Designing a small helical binder for adenine phosphoribosyltransferase

The binder covers a patch of Clostridium kluyveri adenine phosphoribosyltransferase where several loops meet the edges of strands and helices. This surface mixes aromatic and aliphatic side chains with positive charges, threonine hydroxyls and exposed backbone.

The target sequence is: MNLQDNIRIVEGFPKKGISFKDITTLIRDKDAFKYAVDKIAGYLKDKNIDVVVGPEARGFLFGAPIAYTLGAGFVPVRKQGKLPYDTLSIKYDLEYGSDVLQIHKDAINKGDRVALVDDLLATGGTTSSVVKLIEQAGGEIVTIDFVIELTDLKGREKLKGYDVLSLIKYDI

The starting binder, 64 residues in four helices, is: REKLLQAFRDSGDAEALQYFQDFLAWFDAEGAQPDEMAYYLAQMIRYFSREGYHDLAERLRRLQ

Structure prediction before any mutation:
């Protein structure tokens, strides 16, 4: 199956000159969505994953089904103020902005084997911050997995030293 | 972010500034991660270069 055929390219959205990569056509297609989830889960099935971590909002769409398929737990990463109860936080400053990301303080047990799953790898800035947050909680990152990788942004280089999987590669 | 906005202001083109302000409204409402801006910036630079906004495009390249 060629998953790239299931990505809708919307020219001029949100503004002229932008080609928006719309994953909703992939998710809506029952065969493509199943294939994408099974491809990543199949890669992970013999790696003893305890927890799948997925950042909001689109990371939830893939991370939760993958966790379910594996029989693993799922842990969301959310922006500051979205999670109730006690949290661990990481503030990160990127070239084009900053943010604070959080997980629940009790979400990762020390020694948990973690798969990090998101929809898109851009520069790797957000991903590397989430990795630091998980490792500070005592988790071990086993894989980092993406549906789409934008290879011209060289995010894979920022994640050097980790096992990185992506299903679809675009230059930009 | 503020440097990008200032680059658009400094270009002196009111339509280009409005373009970026509209884009930022969408970007914030979408809840996109800050590093996704690099993706959109690269496309804007190509767009403004092709449309003849060479001063703006160069200002933006310096912020990559």
């Amino acid at each position: 199956m060629n998953l790239q055929d299931n990505i809708r390219i919307v020219e001029g959205f949100p503004k002229k000159g932008i080609s928006f990569k719309d994953i909703t056509t992939l998710i809506r297609d029952k065969d493509a969505f199943k294939y994408a989830v099974d491809k990543i889960a199949g890669y992970l099935k013999d790696k003893n994953i305890d927890v799948v971590v997925g950042p909001e909002a689109r990371g939830f769409l893939f991370g939760a089904p993958i966790a379910y398929t594996l029989g693993a737990g799922f842990v969301p990463v959310r922006k500051q103020g979205k999670l109730p109860y006690d949290t661990l936080s990481i503030k990160y400053d990127l070239e084009y902005g900053s943010d604070v990301l959080q997980i629940h303080k009790d979400a990762i047990n020390k020694g948990d084997r973690v798969a990090l799953v998101d929809d898109l790898l851009a520069t790797g800035g957000t991903t590397s911050s989430v990795v630091k947050l998980i490792e500070q909680a005592g988790g071990e990152i086993v894989t980092i997995d993406f549906v789409i990788e934008l290879t011209d942004l060289k995010g894979r280089e920022k994640l050097k030293g980790y096992d990185v999987l992506s299903l679809i590669k675009y230059d930009i | 972010r503020e440097k990008l906005l200032q680059a658009f202001r400094d270009s002196g083109d009111a339509e280009a500034l409005q373009y970026f302000q509209d884009f930022l409204a969408w970007f914030d409402a979408e809840g996109a991660q800050p590093d996704e801006m690099a993706y959109y910036l690269a496309q804007m630079i190509r767009y403004f270069s092709r449309e003849g906004y060479h001063d703006l495009a160069e200002r933006l390249r310096r912020l990559q």

Binder helix 2 lies along the target stretch from F13 to F20. Helix 3 reaches from target Y96 and T123 across to I18 and I172, while helices 1 and 4 also touch target Y96.

All structures here are computed, and whether a mutation raises or lowers binding is a prediction that no measurement has confirmed. Every mutation is in the binder, and each mutant is built on and compared with the baseline, the best design up to that point.

What does L63Y do in helix 4? Predicted binding is about the same, and the baseline keeps leucine. Both residues hydrogen-bond to target Y96 through their backbone, an interaction that needs no particular side chain, which probably explains the tolerance.

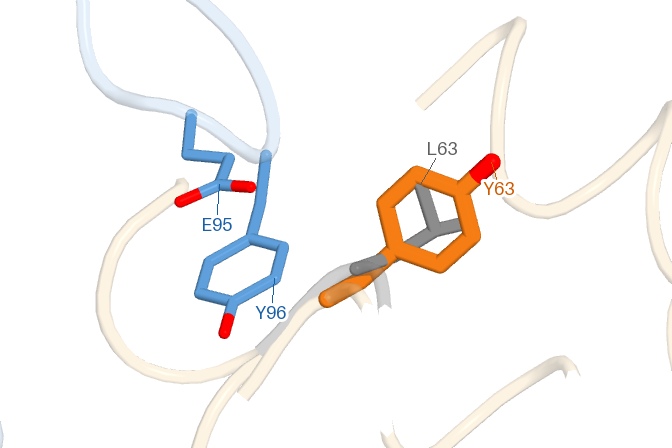
L63Y near target E95 and Y96, with the old side chain in gray, the new one in orange and target residues in blue. In every panel, a dashed line is a polar contact in that particular model; the text counts only contacts that most of the models share.

How does R46N, in helix 3, fare? It comes out level in the prediction and is not kept. The arginine only grazes target I172, and the shorter, neutral asparagine makes no lasting contact. Binder D35 also loses its hydrogen bond to target T123, at no evident cost.

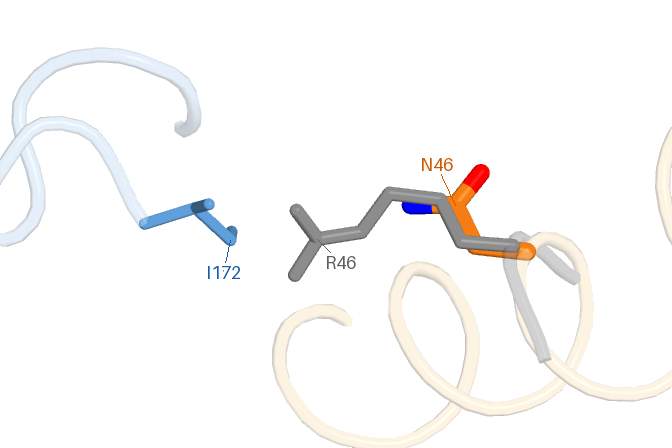
R46N beside target I172.

What happens when E36L and M44N enter helix 3 together? The mutant comes out far behind in the prediction and is dropped. In the baseline, binder E36 forms a salt bridge with target R58 and rests against L120, while binder M44 just brushes target I18. The mutant cannot be placed reliably on the target. Leucine cannot pair with arginine's charge, a plausible cause, but asparagine is a poor helix former and may also contribute.

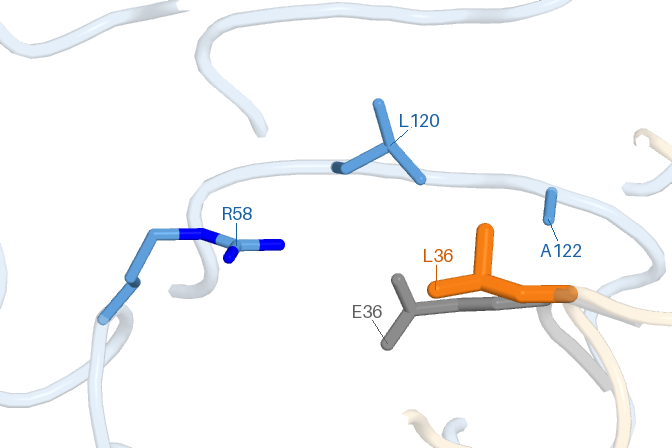
E36L with target R58, L120 and A122.

What about E30Y, in helix 2? Predicted binding is stronger, and this mutant becomes the baseline. The glutamate formed a salt bridge with target R58. Tyrosine instead lies against target F20 and R58 and hydrogen-bonds to the arginine, while binder A32 gives up a backbone hydrogen bond to target K79. An aromatic ring can pack with both a phenyl group and arginine's flat, charged end, which seems to outweigh those losses.

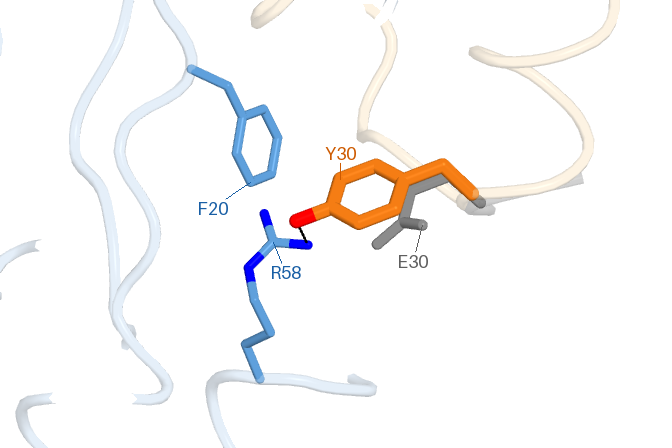
E30Y with target F20 and R58.

How does W26L, one turn back along helix 2, compare? It scores far below the baseline, so tryptophan stays. The broad indole covers target F13, P14 and F20, whereas leucine touches P14 and K15 and misses both phenylalanines. Binder Y30 also loses its contact with target F20 and its hydrogen bond to R58. New contacts from binder F23 and Y39 do not make up the difference, suggesting that the tryptophan holds an aromatic cluster together.

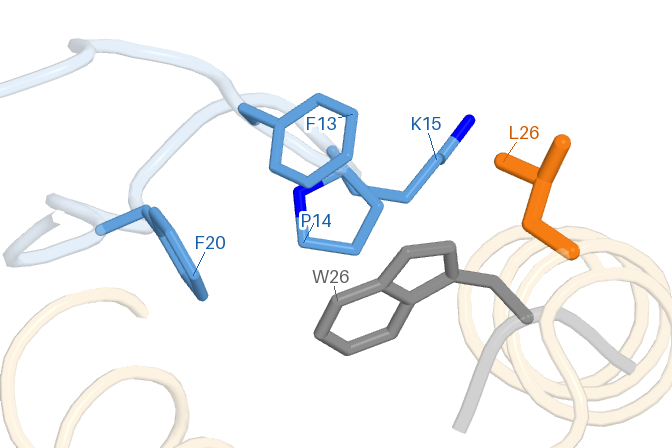
W26L with target F13, P14, K15 and F20.

What is the effect of Q43F in helix 3? The mutant comes out ahead in the prediction and is the new baseline. Glutamine touched target I18 and S19 and hydrogen-bonded to the S19 backbone. Phenylalanine gives up that bond, keeps touching both residues and, in this model, also reaches target I172. Covering nonpolar surface appears to be worth more here than the polar link.

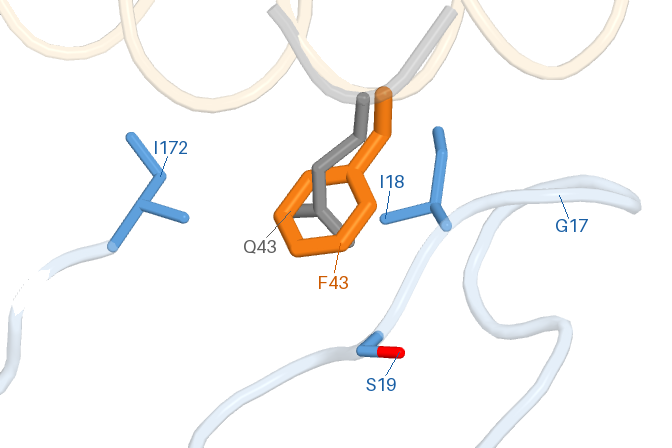
Q43F with target G17, I18, S19 and I172.

Does K3R, in helix 1, change anything? Predicted binding is essentially unchanged, and lysine stays. The swap preserves the positive charge, and neither side chain makes a steady contact with the target.

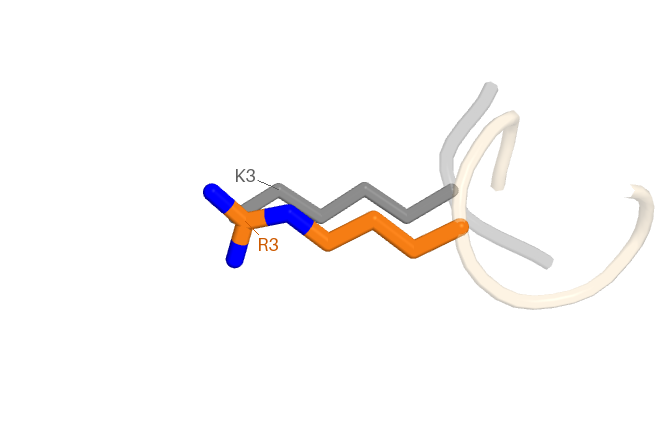
K3R, with no target residue close enough to be drawn.

How do Q33S and A42V fare as a pair? The mutant scores above the baseline, and both mutations are carried forward. In the loop before helix 3, binder Q33 hydrogen-bonded to target Y92 and the E56 backbone and lay against T126, while serine only skims T126. In helix 3, valine touches target I172 as alanine did, but offers more nonpolar surface. A snugger fit there or less crowding at the loop could explain the gain, and neither mutation can be credited alone.

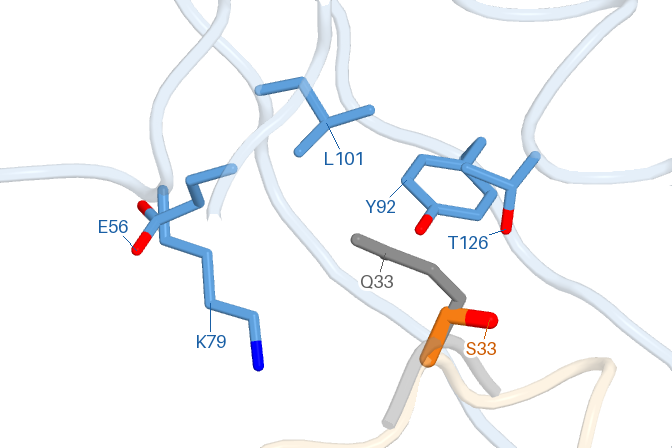
Q33S with target E56, K79, Y92, L101 and T126.

What follows from combining F23Q in helix 2 with Y39W in helix 3? Predicted binding is far weaker, and neither is kept. Binder F23 normally covers target P14 and I18. Binder Y39 hydrogen-bonds to target K21 and the S19 backbone while nestling against L150 and I172. No dependable bound arrangement emerges for the mutant. Glutamine removes a hydrophobic ring, and tryptophan adds bulk while losing the hydroxyl, so either or both could be responsible.

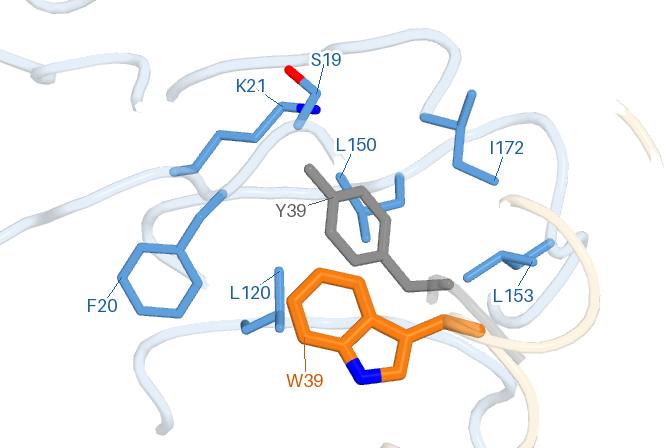
Y39W among target S19, F20, K21, L120, L150, L153 and I172.

What does F43L do in helix 3? It comes out behind in the prediction, so phenylalanine stays. The baseline ring touches target I18 and S19, but leucine reaches only I18, and binder Y40 loses contact with target F20. Being hydrophobic is apparently not enough here, and the ring's size and flat shape may matter too.

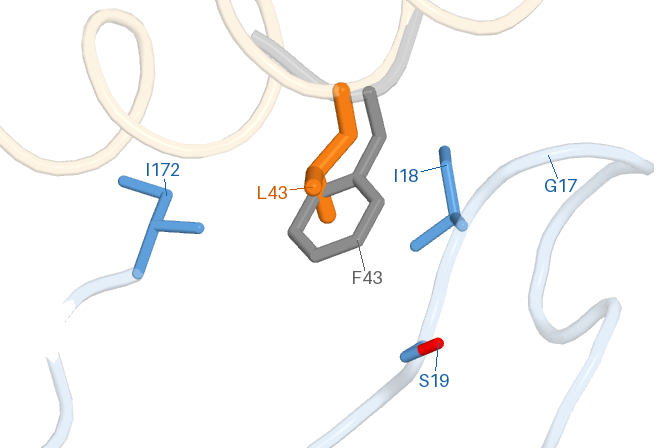
F43L with target G17, I18, S19 and I172.

And what about F43Q, which restores the starting residue? This mutant scores below the baseline and is set aside. Glutamine touches target I18 and regains the hydrogen bond to the S19 backbone, but it no longer packs against S19, and binder Y40 again parts from target F20. The ring may help both directly and by seating its neighbor.

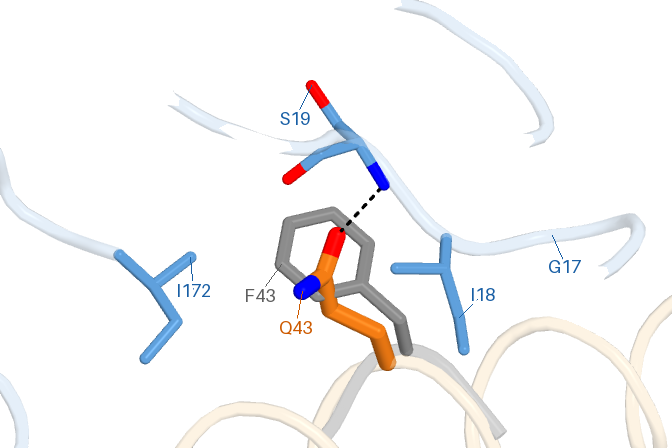
F43Q with target G17, I18, S19 and I172.

Where does M37I, early in helix 3, leave the design? Predicted binding is about the same, and methionine is retained. Both side chains lean on target Y96, so either nonpolar shape seems adequate. Binder D35 gains a hydrogen bond to the backbone of target T123 without a clear benefit.

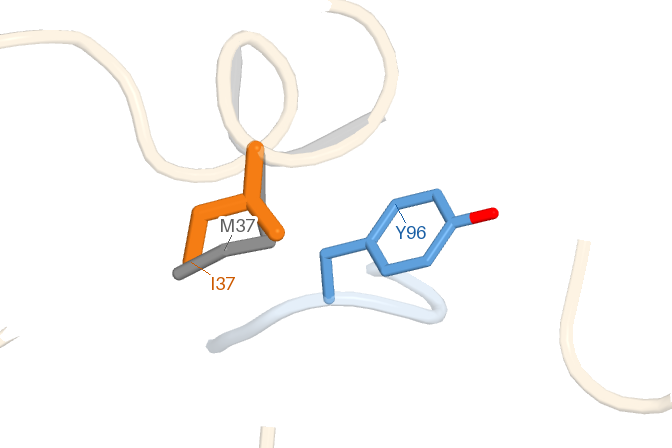
M37I beside target Y96.

What happens when Y30E and F43Q are made together? Predicted binding is weaker, and both aromatic residues stay. Binder E30 recovers its salt bridge with target R58 and binder Q43 its hydrogen bond to the S19 backbone, while binder D35 adds one to the backbone of target T126. However, binder positions 30 and 40 both lose touch with target F20. The polar links do not seem to repay the lost packing, although F43Q is unfavorable by itself and the share of Y30E is unclear.

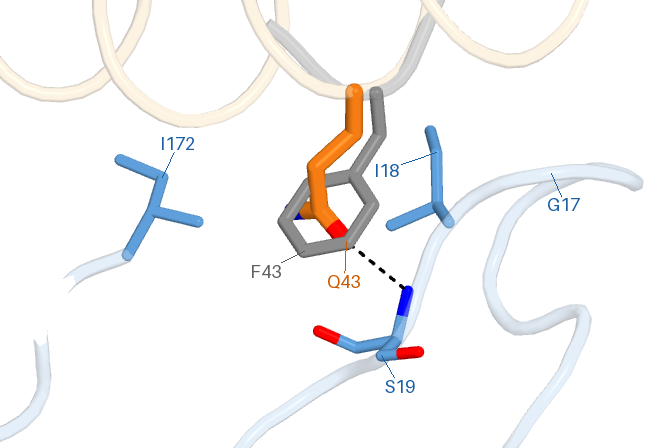
F43Q, one of the paired mutations, with target G17, I18, S19 and I172.

How does helix 3 take M44Y with Y47E? The mutant scores far below the baseline and is discarded. Binder M44 only grazes target I18, while binder Y47 lies over target K16 and G17. The model finds no convincing way to seat the mutant. Glutamate might pair with a lysine, but it cannot cover that loop as a ring does, and tyrosine at 44 may crowd its surroundings. These effects cannot be separated.

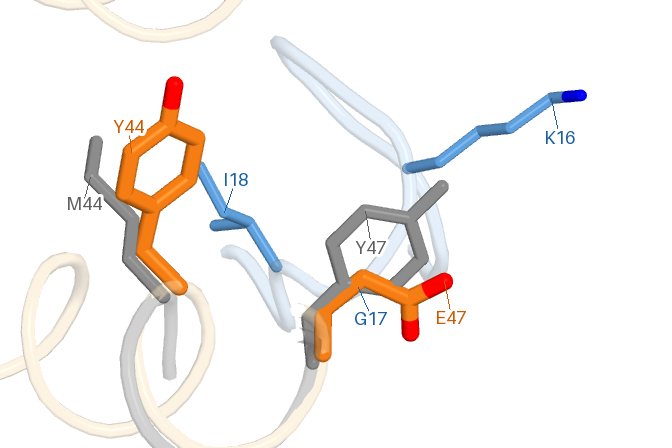
Y47E and M44Y laid onto the baseline's pose, near target K16, G17 and I18.

What comes of F43W with Y47Q, in the same helix? The pair comes out behind in the prediction and is not adopted. Tryptophan keeps the contacts with target I18 and S19 and adds I172, and glutamine touches target K16 and G17 as tyrosine did. Binder Y19 also gains contact with target K16, and binder E51 forms a salt bridge with it. These contacts do not explain the decline or show which mutation causes it.

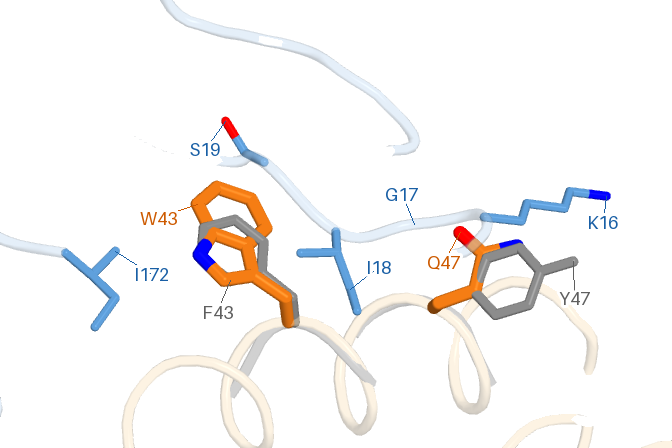
F43W and Y47Q with target K16, G17, I18, S19 and I172.

What does removing a hydroxyl with Y30F do in helix 2? The mutant scores level with the baseline, which keeps tyrosine. Phenylalanine sits against target F20 and R58 just as tyrosine does. This suggests that the advantage over glutamate comes from the ring, with little owed to the hydroxyl.

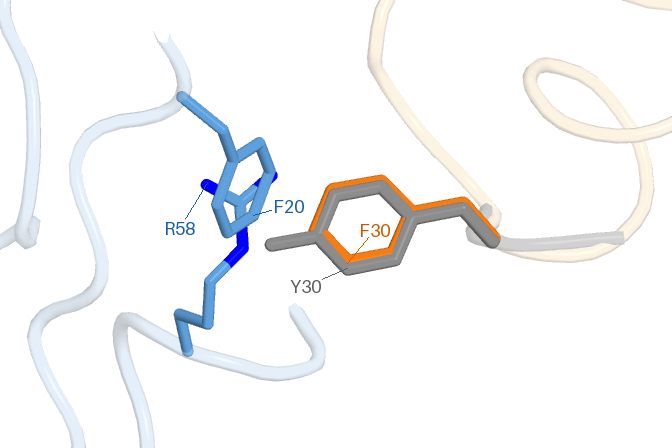
Y30F with target F20 and R58.

How does Y39H compare in helix 3? Predicted binding barely differs, and the baseline stands. Histidine loses the hydrogen bond to the backbone of target S19 but keeps the one to K21, along with the packing against L150 and I172. Binder Y19 also picks up contact with target K16. A smaller polar ring appears able to do most of this job.

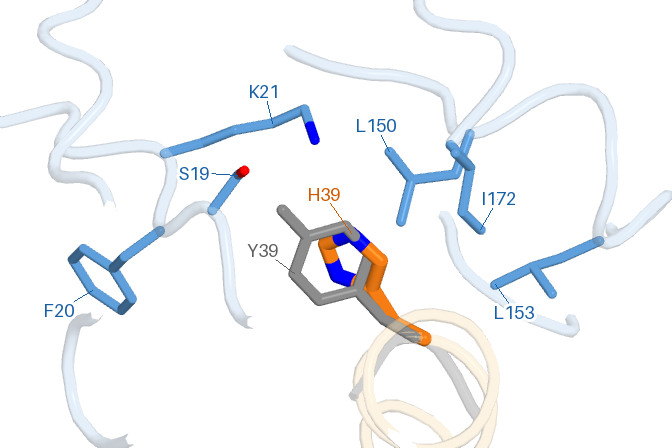
Y39H with target S19, F20, K21, L150, L153 and I172.

What if M37I is paired with Y40V in helix 3? Predicted binding is far weaker, and both are dropped. Isoleucine still meets target Y96, but valine touches only target I18, where tyrosine spanned I18 and F20. Binder Y39 also loses its hydrogen bond to target K21 and its contact with I172, and gains at binder Y19 and D35 do not compensate. Since M37I alone is neutral, Y40V is the likely cause, perhaps because it leaves a gap beside target F20.

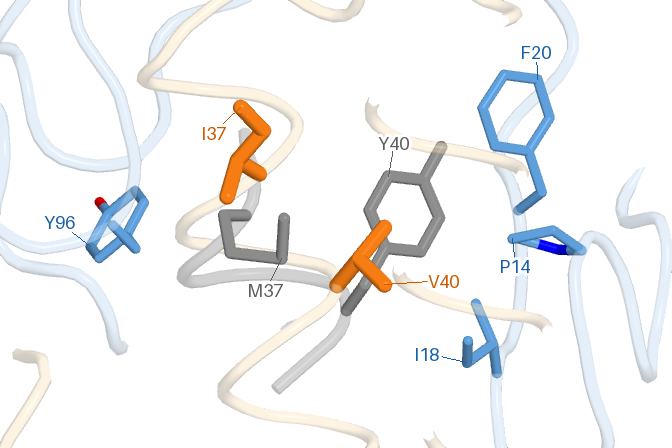
Y40V and M37I with target P14, I18, F20 and Y96.

How does V42E, in the middle of helix 3, turn out? It scores below the baseline, so valine stays. Glutamate still touches target I172, and binder Y39 gains packing against target K21, but binder L63 loses its backbone hydrogen bond to target Y96. Placing a charge against an isoleucine probably costs hydration without supplying a good partner in return.

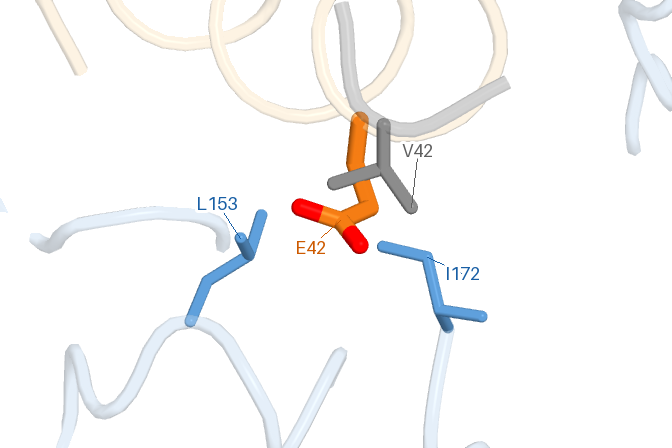
V42E with target L153 and I172.

The best design overall carries E30Y, Q33S, A42V and Q43F. Its predicted binding is far stronger than that of the starting binder, and its interface is modelled with confidence.

Its sequence is: REKLLQAFRDSGDAEALQYFQDFLAWFDAYGASPDEMAYYLVFMIRYFSREGYHDLAERLRRLQ

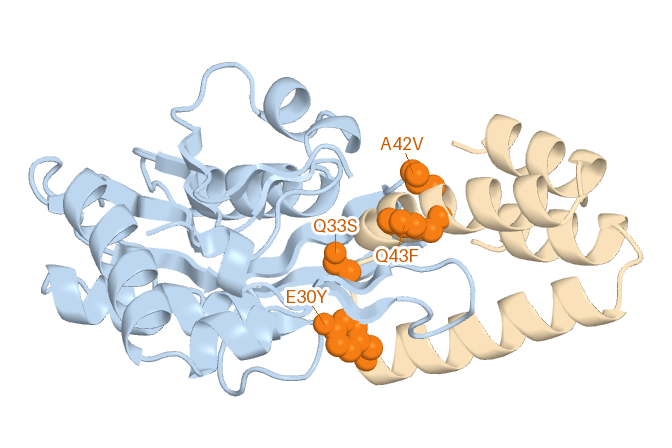
The whole final complex, with the target in pale blue, the binder in pale orange and the side chains that differ from the start as orange spheres.

For this target, the predictions favor aromatic side chains covering the stretch from F13 to F20. On the binder, that means tryptophan at 26, tyrosine or phenylalanine at 30, tyrosine at 40 and phenylalanine at 43. Position 39 suits a ring that can hydrogen-bond to target K21, either tyrosine or histidine. Valine fits at 42 against target I172, though its advantage over alanine appears only together with serine at 33. Methionine and isoleucine serve equally at 37 against target Y96, and the swaps at 3, 46 and 63 make little difference.

The best model also keeps binder D35 hydrogen-bonded to target T123 and T126, binder E36 paired with target R58, and binder F23 and Y47 over the target loop from P14 to I18. D35 is never varied, and the other three change only in pairs, so their individual worth is less certain. The predictions argue against replacing the rings at 26, 40 and 43 with smaller aliphatic side chains, putting a negative charge at 42, and trading the aromatic packing at 30 or 43 for a salt bridge or hydrogen bond.